Engineer: The target is Protein SirB1 N-terminal domain-containing protein, from Actinomycetota.

Target sequence: MSECMRSEVHGAKSSGSTIRRVGSSTRDSAWAKRRFLDEVSAGGDIALDELAILLPAAIGAVREVDLVGGLTRLDEMAVRVEIPTFAGVCRALFSADFGLRGHRDDYYDPNNSFIETVLDTGRGIPISLSVIAIEVGRRVGVDIVGVGMPGHFLIAERPDTGIIPELFADPFHGDALLDRRGCADLFARLLGAAQQFDVRFLAVTPPMSIVERMLNNLKAIYLRNGDLARLRGVMSLRAAFPGLGRAESDEFRRLMAPFN

Starting nanobody, numbered sequentially along the chain: EVQLLESGGGEVQPGGSLRLSCAASGFTFSRNAMSWYRQAPGKQREWVSTIFPAGPTKYAESVKGRFTISRDNAKNTLYLQMSSLRAEDTAVYYCATIVQRSTYWESTLIEYWGQGTLVTVKP

Co-folded model of the target and the binder:
Amino acid sequence: MSECMRSEVHGAKSSGSTIRRVGSSTRDSAWAKRRFLDEVSAGGDIALDELAILLPAAIGAVREVDLVGGLTRLDEMAVRVEIPTFAGVCRALFSADFGLRGHRDDYYDPNNSFIETVLDTGRGIPISLSVIAIEVGRRVGVDIVGVGMPGHFLIAERPDTGIIPELFADPFHGDALLDRRGCADLFARLLGAAQQFDVRFLAVTPPMSIVERMLNNLKAIYLRNGDLARLRGVMSLRAAFPGLGRAESDEFRRLMAPFN
Amino acid sequence: EVQLLESGGGEVQPGGSLRLSCAASGFTFSRNAMSWYRQAPGKQREWVSTIFPAGPTKYAESVKGRFTISRDNAKNTLYLQMSSLRAEDTAVYYCATIVQRSTYWESTLIEYWGQGTLVTVKP
């Protein structure tokens, strides 16, 4: 509380204004849900960072959110990127200054899906770590995309042509760079040799599909944990989407069953 | 349509000051990092400074302490306050940004540049 209030007071000094909301940037769960739904429904440019920051409050997992504060944290990470390349962002985030990595021992903790909690703990799941990389990349002008490989989530450098990248990273396991063969090897290690790899699994996942997949992950977690209130919160947000492909939803549930 | 329009360039004596402005339109200014670049005659374009959406800044070593980048999100305007100017600061200064255009199923990053404003520091 005191550190937040000092920061907010600092930001309010410009004209000596008596603005009603000066010095406070936190909003409640109802506001966060409304803002999330408005952004999803608008059909325009998507603010992946805002949706990811709003997410825990929008589903009722926390009482309030500081959207400006969350955006500021991503900006401050971007300042620390020394070399604005795909490799440079990966090194800054996943090994050098920030050391973000996967949380294998506690996969079913919903907090690993909330990017501010990931920033606080240094641990996340593949998709939350990837959202951080995408949004830090955007800030430094590095075009990082998500890749929704079955059973896992990767990041990649946007391809020059087509929709299947050539250069990838796996934030869950570190900053090592992968080519398509490396991704196929990873797929085999994670899902077993009996699962047939298809290079089309490495296609770019657009921002709204990333948000849908984050909600699918949370739905599975809350169902497993028996948290019906958060499950209903997640389902109410999912209802605003034009729909997940049934094949993707069914495949995700099947592939993630051993880990739920 | 994204537009970036620089102004404020001119001639100045060594040690002098200038303030550059960049009026921006056609995108959500407050959500995008904004940058200044410069290109001296016969040289490659070089990065000068960036200000991120929420206010954090970053500077090239050659201008640190002499230049101050700022933004006014209410006016969609980027600024560069230059002081202690040197002959090597003579260049065309460009405002730049990278805008994400995201449809429901696609996204791209598109680089936009202003036409530039000339700063000349006399010998």

Analyst: All structures and effects on binding here are computed, not measured.

Engineer: What happens with Gln100Pro and Arg101Tyr together in the binder's CDR3?

Analyst: The mutant ranks far worse than the starting design, which remains our reference. Originally, Gln100 rests against target Arg138 and Arg101 forms a salt bridge with target Asp45. After the edits, no reliable binding arrangement emerges. Tyrosine cannot supply that positive charge, and proline restricts the loop's backbone, so either edit could be responsible.

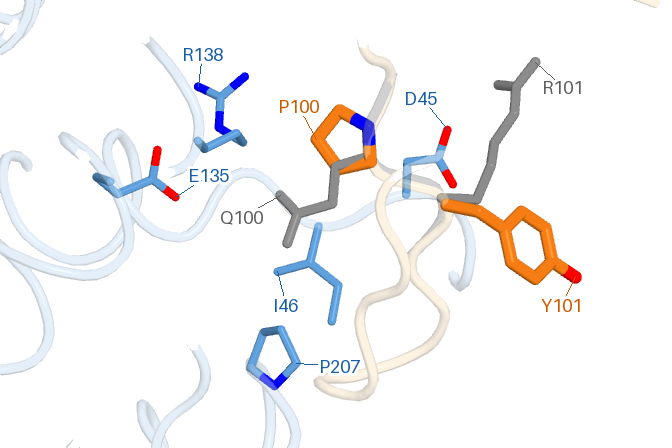
Gln100Pro and Arg101Tyr overlaid on the reference pose near target Asp45 and Arg138, with old side chains gray, new ones orange and target residues blue. These views use one predicted model apiece and draw its polar contacts as dashes; the discussion ignores those that don't recur across predictions.

Engineer: How about Arg31Ile, in CDR1?

Analyst: Computed binding goes down sharply. Binder Arg31 forms salt bridges with target Asp49 and Glu50, lies against Ala47, and makes a backbone hydrogen bond to Arg138 despite their like charges. The isoleucine mutant cannot be placed with confidence. This acidic patch probably needs a positive partner, which a hydrocarbon side chain cannot provide.

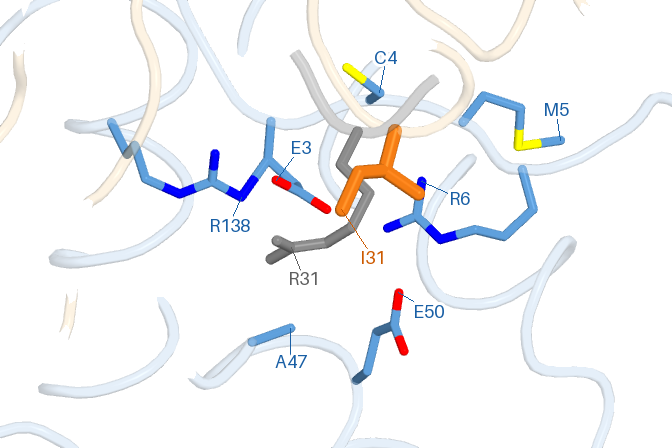
Arg31Ile beside target Ala47, Glu50 and Arg138.

Engineer: What does Tyr104Leu do in CDR3?

Analyst: It ranks far worse. The tyrosine sits against target Met208 and Pro242, whereas leucine leaves the complex without a dependable pose. Leucine might seem a reasonable match for those nonpolar neighbors, but hydrophobicity alone is apparently not enough here.

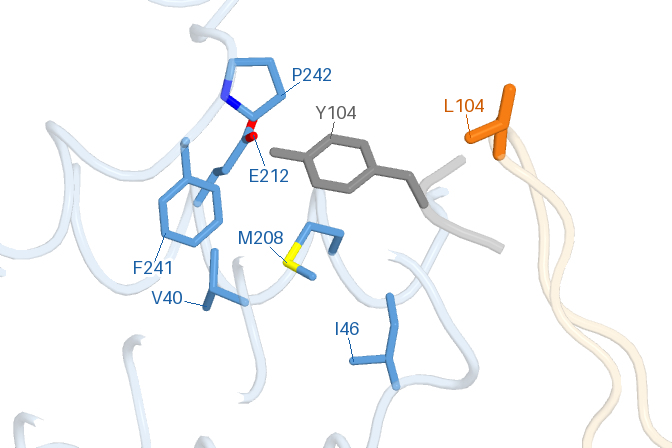
Tyr104Leu overlaid on the reference pose near target Met208, Phe241 and Pro242.

Engineer: And Trp105Ile with Ser107Tyr, further along that loop?

Analyst: That pair also ranks far below the reference. Binder Trp105 only grazes target Pro206, while Ser107 hydrogen-bonds to target Arg158 through both backbone and side chain and touches Pro207. The mutant's placement is too uncertain to read new contacts. Both edits change side-chain size and shape considerably, and their effects cannot be separated.

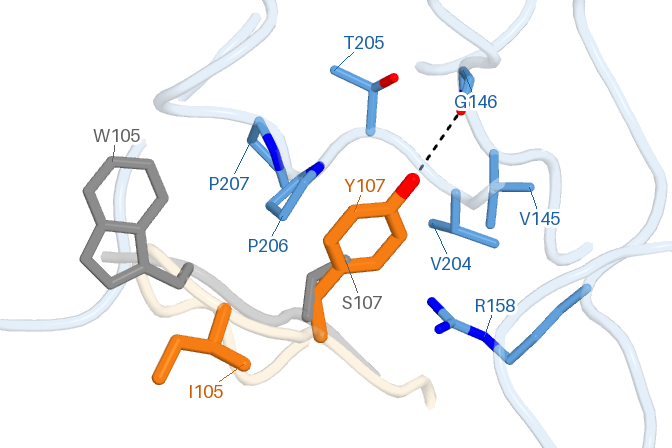
Trp105Ile and Ser107Tyr near target Arg158, Pro206 and Pro207.

Engineer: Back at binder position 104, what about Tyr104Arg?

Analyst: Computed binding goes up, and this mutant becomes the reference. Arginine keeps the contact with target Met208 but gives up Pro242. Elsewhere, binder Thr108 now meets target Arg158, and binder Leu109 gains a backbone hydrogen bond to target Asp143. No salt bridge appears, so the benefit may come from the loop settling differently around a flexible side chain with a polar tip.

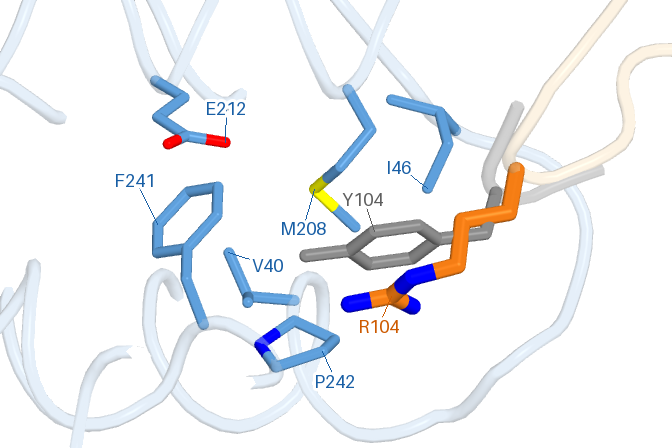
Tyr104Arg with target Met208, Glu212 and Pro242.

Engineer: How does Phe52Tyr fare in CDR2?

Analyst: It ranks far worse. Binder Phe52 nestles against target Asp75, Ala78, Val79 and Arg139, all on helices, and tyrosine yields no trustworthy pose. The only addition is a hydroxyl, which suggests that this site lacks either the room or a hydrogen-bond partner for it.

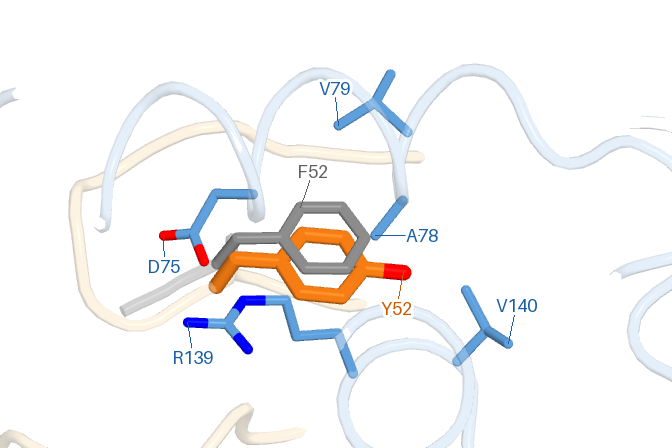
Phe52Tyr among target Asp75, Ala78, Val79 and Arg139.

Engineer: Staying in CDR2, what about Pro53Arg plus Lys58Leu?

Analyst: Computed binding goes down a long way. Binder Pro53 hardly reaches target Asp75, but Lys58 lies against target Val79 and hydrogen-bonds to the backbones of Val79 and Val81. No convincing complex forms for the mutant. Leucine's side chain cannot donate those bonds, and arginine might be repelled by target Arg139, though neither explanation is isolated.

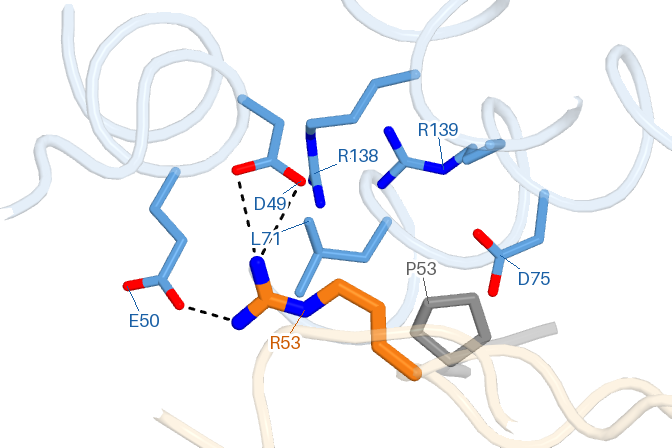
Pro53Arg near target Asp75, Arg138 and Arg139.

Engineer: What if Ala54Arg in CDR2 accompanies Ser107Tyr in CDR3?

Analyst: The mutant ranks worse. Arg54 keeps alanine's contact with target Thr72 and its backbone hydrogen bond to Asp75, while adding packing against Leu71 and Asp75. Tyr107 retains the backbone bond to target Arg158, bonds to the backbone of Ile144, and leans on Val145, Arg158 and Pro207. However, serine's side-chain bond to target Arg158 disappears, as does binder Thr108's contact there. Those losses may matter, but the contacts do not clearly explain the decline: a larger footprint need not rank better.

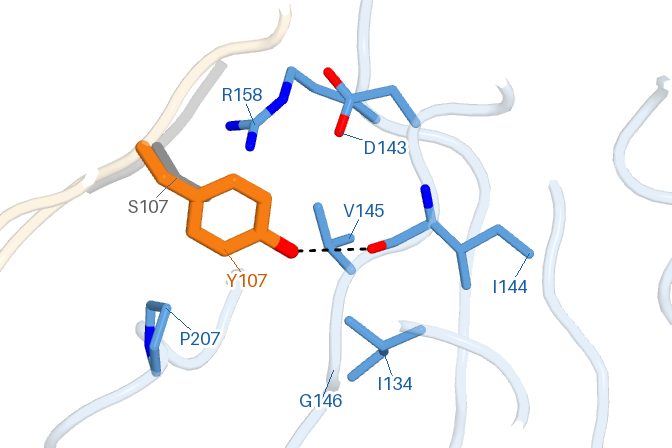
Ser107Tyr with target Ile144, Val145, Arg158 and Pro207.

Engineer: What comes of Pro56Arg in CDR2?

Analyst: A far worse ranking. Proline rests on target Asp75 and Glu76, so arginine looks attractive by charge, yet the mutant has no well-defined placement. Proline's compact, rigid ring may hold the loop in a shape that matters more than a possible salt bridge.

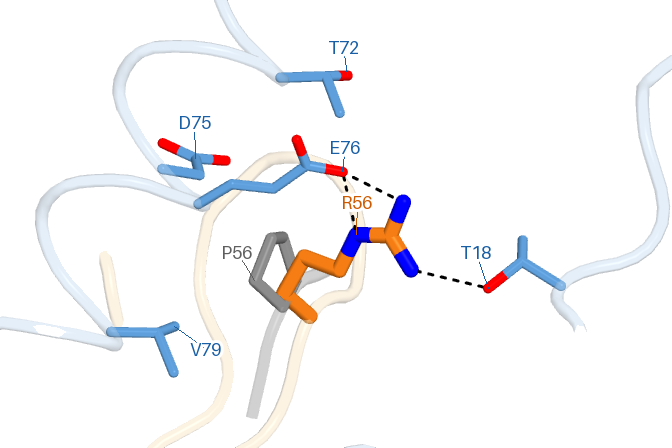
Pro56Arg beside target Thr72, Asp75 and Glu76.

Engineer: How about Asn32Tyr in CDR1 with Pro53Leu in CDR2?

Analyst: Computed binding goes up substantially, and both edits join Tyr104Arg in the reference. Where proline only brushed target Asp75, Leu53 makes a backbone hydrogen bond to it and presses against Arg139. Tyr32 stays peripheral, skimming target Arg138 as asparagine did, and now Asp45 too. Binder Ala54 also reaches target Leu71, while binder Thr108 loses target Arg158. Leucine has the backbone NH that proline lacks, a plausible source of the gain, but the credit belongs to the pair.

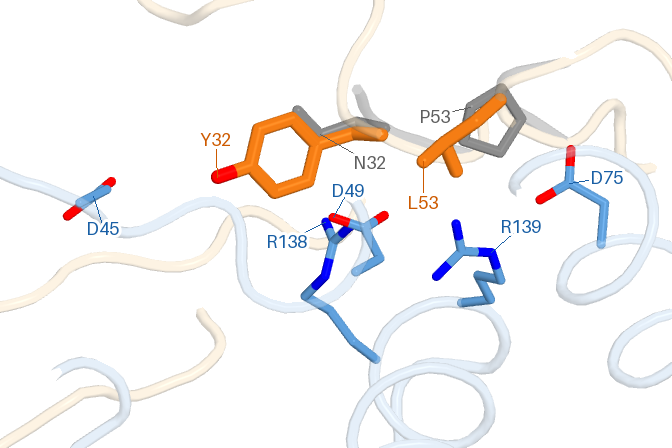
Asn32Tyr and Pro53Leu near target Asp45, Asp75, Arg138 and Arg139.

Engineer: What does Leu109Phe do in CDR3?

Analyst: Computed binding is essentially unchanged, so the reference keeps leucine. Both side chains cover target Gly141, Val142 and Asp143. Phenylalanine also reaches target Arg138, but the pose shifts and the backbone hydrogen bond to Asp143 is lost. The extra packing may simply offset the missing bond.

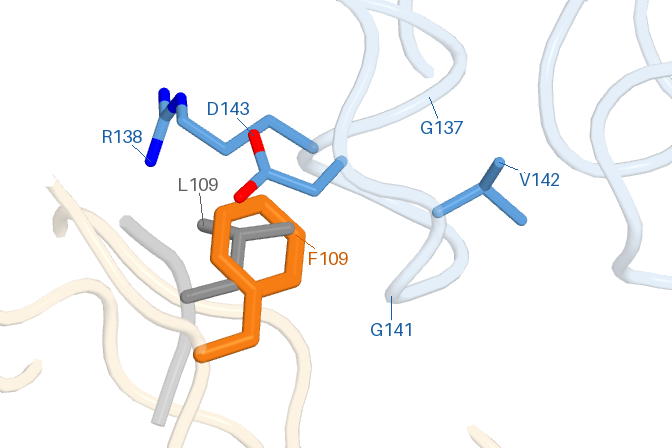
Leu109Phe with target Arg138, Gly141, Val142 and Asp143.

Engineer: And Ala54Gln in CDR2 combined with Ile98Ser in CDR3?

Analyst: This mutant ranks better, and both edits carry into the reference. Gln54 does what alanine did, touching target Leu71 and Thr72 and keeping the backbone bond to Asp75. Ser98 retains only a trace of isoleucine's contact with target Gly141. The gains lie elsewhere: binder Ala33 meets target Arg139, and binder Phe52 reaches target Val140. Perhaps the pair lets neighboring residues sit closer, although each edit's share is unknown.

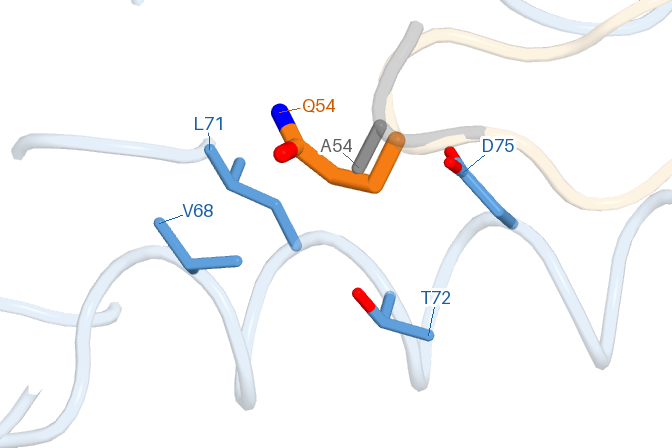
Ala54Gln beside target Leu71, Thr72 and Asp75.

Engineer: What about Phe52Val in CDR2 with Trp105Asn in CDR3?

Analyst: Computed binding goes down. Valine still touches target Asp75 and Arg139, but loses phenylalanine's contacts with Ala78, Val79 and Val140, and the binder shifts. Asn105, like tryptophan, scarcely meets target Pro206. The lost nonpolar packing at binder position 52 seems the likelier cause, though the paired edit prevents a firm assignment.

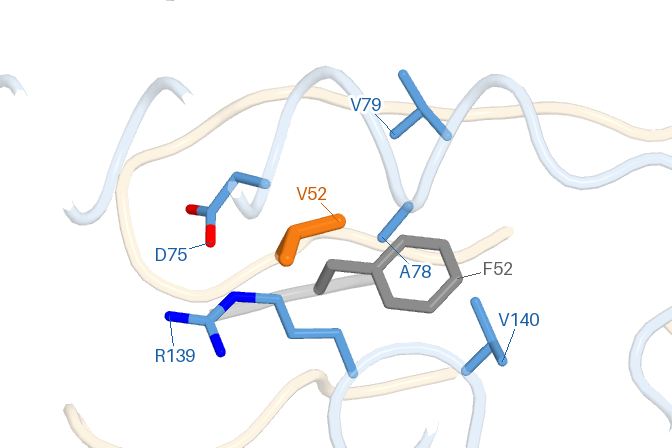
Phe52Val among target Ala78, Val79, Arg139 and Val140.

Engineer: How do Arg104Ala and Ser107Asn fare together in CDR3?

Analyst: They rank about level with the reference and are not kept. By now, binder Arg104 only skims target Pro206 and Pro242, and alanine makes no consistent contact. Asn107 preserves serine's backbone bond to target Arg158 and trades the Pro207 contact for a hydrogen bond to target Asp45 as the pose moves. Arginine at binder position 104 therefore seems dispensable in this combination.

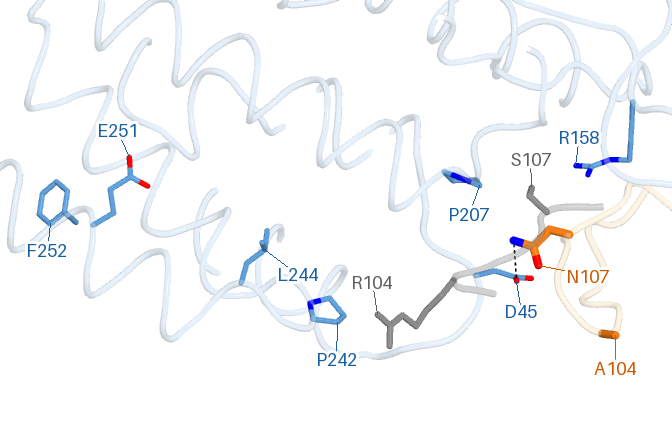
Arg104Ala and Ser107Asn near target Asp45, Arg158, Pro207 and Pro242.

Engineer: What happens with Arg31Glu in CDR1?

Analyst: It ranks far worse. In the current reference, binder Arg31 forms salt bridges with target Glu39 and Glu50 and contacts Ala47, although target Arg35 is close. Glutamate retains only the backbone hydrogen bond to target Arg138. It brings a negative charge toward an acidic patch, and together with Arg31Ile this points to a need for positive charge here.

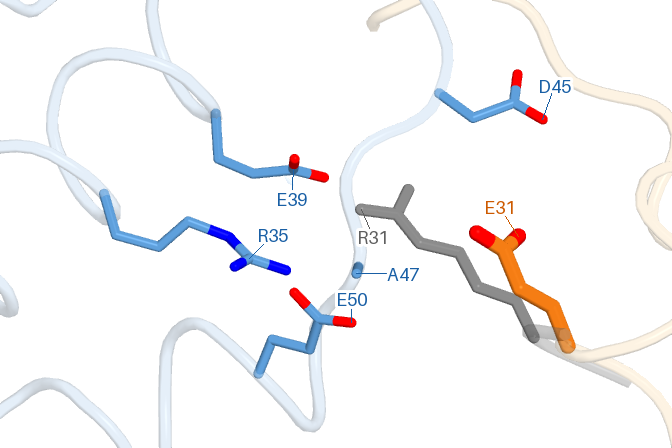
Arg31Glu with target Arg35, Glu39, Ala47 and Glu50.

Engineer: And Leu53Glu in CDR2?

Analyst: Computed binding goes down steeply. Leucine provides a backbone bond to target Asp75 and packing against Arg139, while glutamate gives no credible pose. Glutamate also has a backbone NH, so that feature alone is insufficient. Repulsion from target Asp75, or the cost of burying a charge, may outweigh any attraction to Arg139.

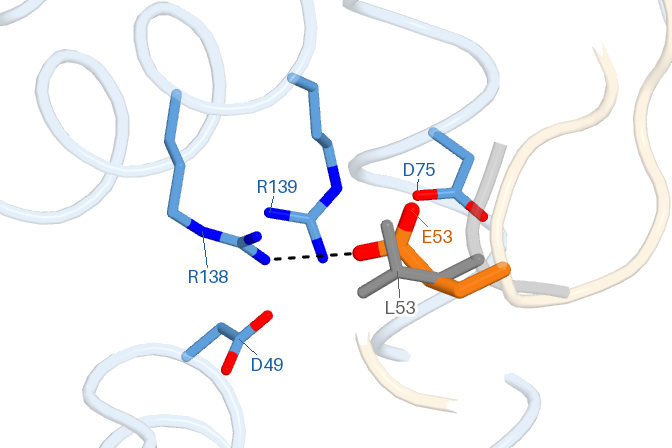
Leu53Glu near target Asp49, Asp75 and Arg139.

Engineer: Which design is best overall?

Analyst: The one carrying Asn32Tyr, Pro53Leu, Ala54Gln, Ile98Ser and Tyr104Arg. It ranks far better than the start, and its interface is predicted with confidence.

Its sequence: EVQLLESGGGEVQPGGSLRLSCAASGFTFSRYAMSWYRQAPGKQREWVSTIFLQGPTKYAESVKGRFTISRDNAKNTLYLQMSSLRAEDTAVYYCATSVQRSTRWESTLIEYWGQGTLVTVKP

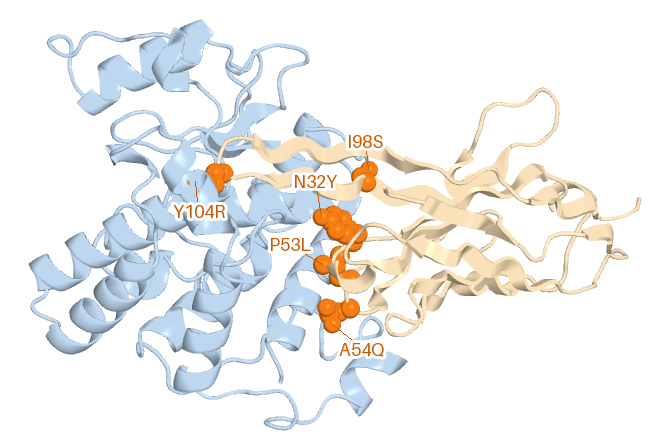
The whole final complex, with the target pale blue, the binder pale orange and side chains that differ from the start as orange spheres.

Engineer: So what does this target want from a binder?

Analyst: The predictions favor arginine at binder position 31, facing the acidic patch around target Glu50, and a close CDR2 fit against the helices bearing target Asp75 and Arg139. That fit uses phenylalanine at binder position 52, uncharged leucine at 53 and proline at 56. Backbone hydrogen bonds from binder Leu53 and Gln54 secure target Asp75, while binder Lys58 bonds to the target backbone. Binder Tyr32 with Leu53, and Gln54 with a small Ser98, are favored as pairs.

In CDR3, binder Ser107 and Leu109 make backbone bonds to target Arg158 and Asp143, respectively. This loop has some latitude: phenylalanine is tolerated at 109, as is asparagine at 107 alongside alanine at 104, although arginine is the favored single edit at 104.

On the binder, the predictions argue against removing the positive charge at 31, adding a hydroxyl at 52, or placing glutamate at 53, arginine at 56 or leucine at 104. Valine at 52, tyrosine at 107 and arginine at 53 or 54 also look unfavorable, as do the edits tried at 58, 100, 101 and 105, though that evidence comes only from paired edits.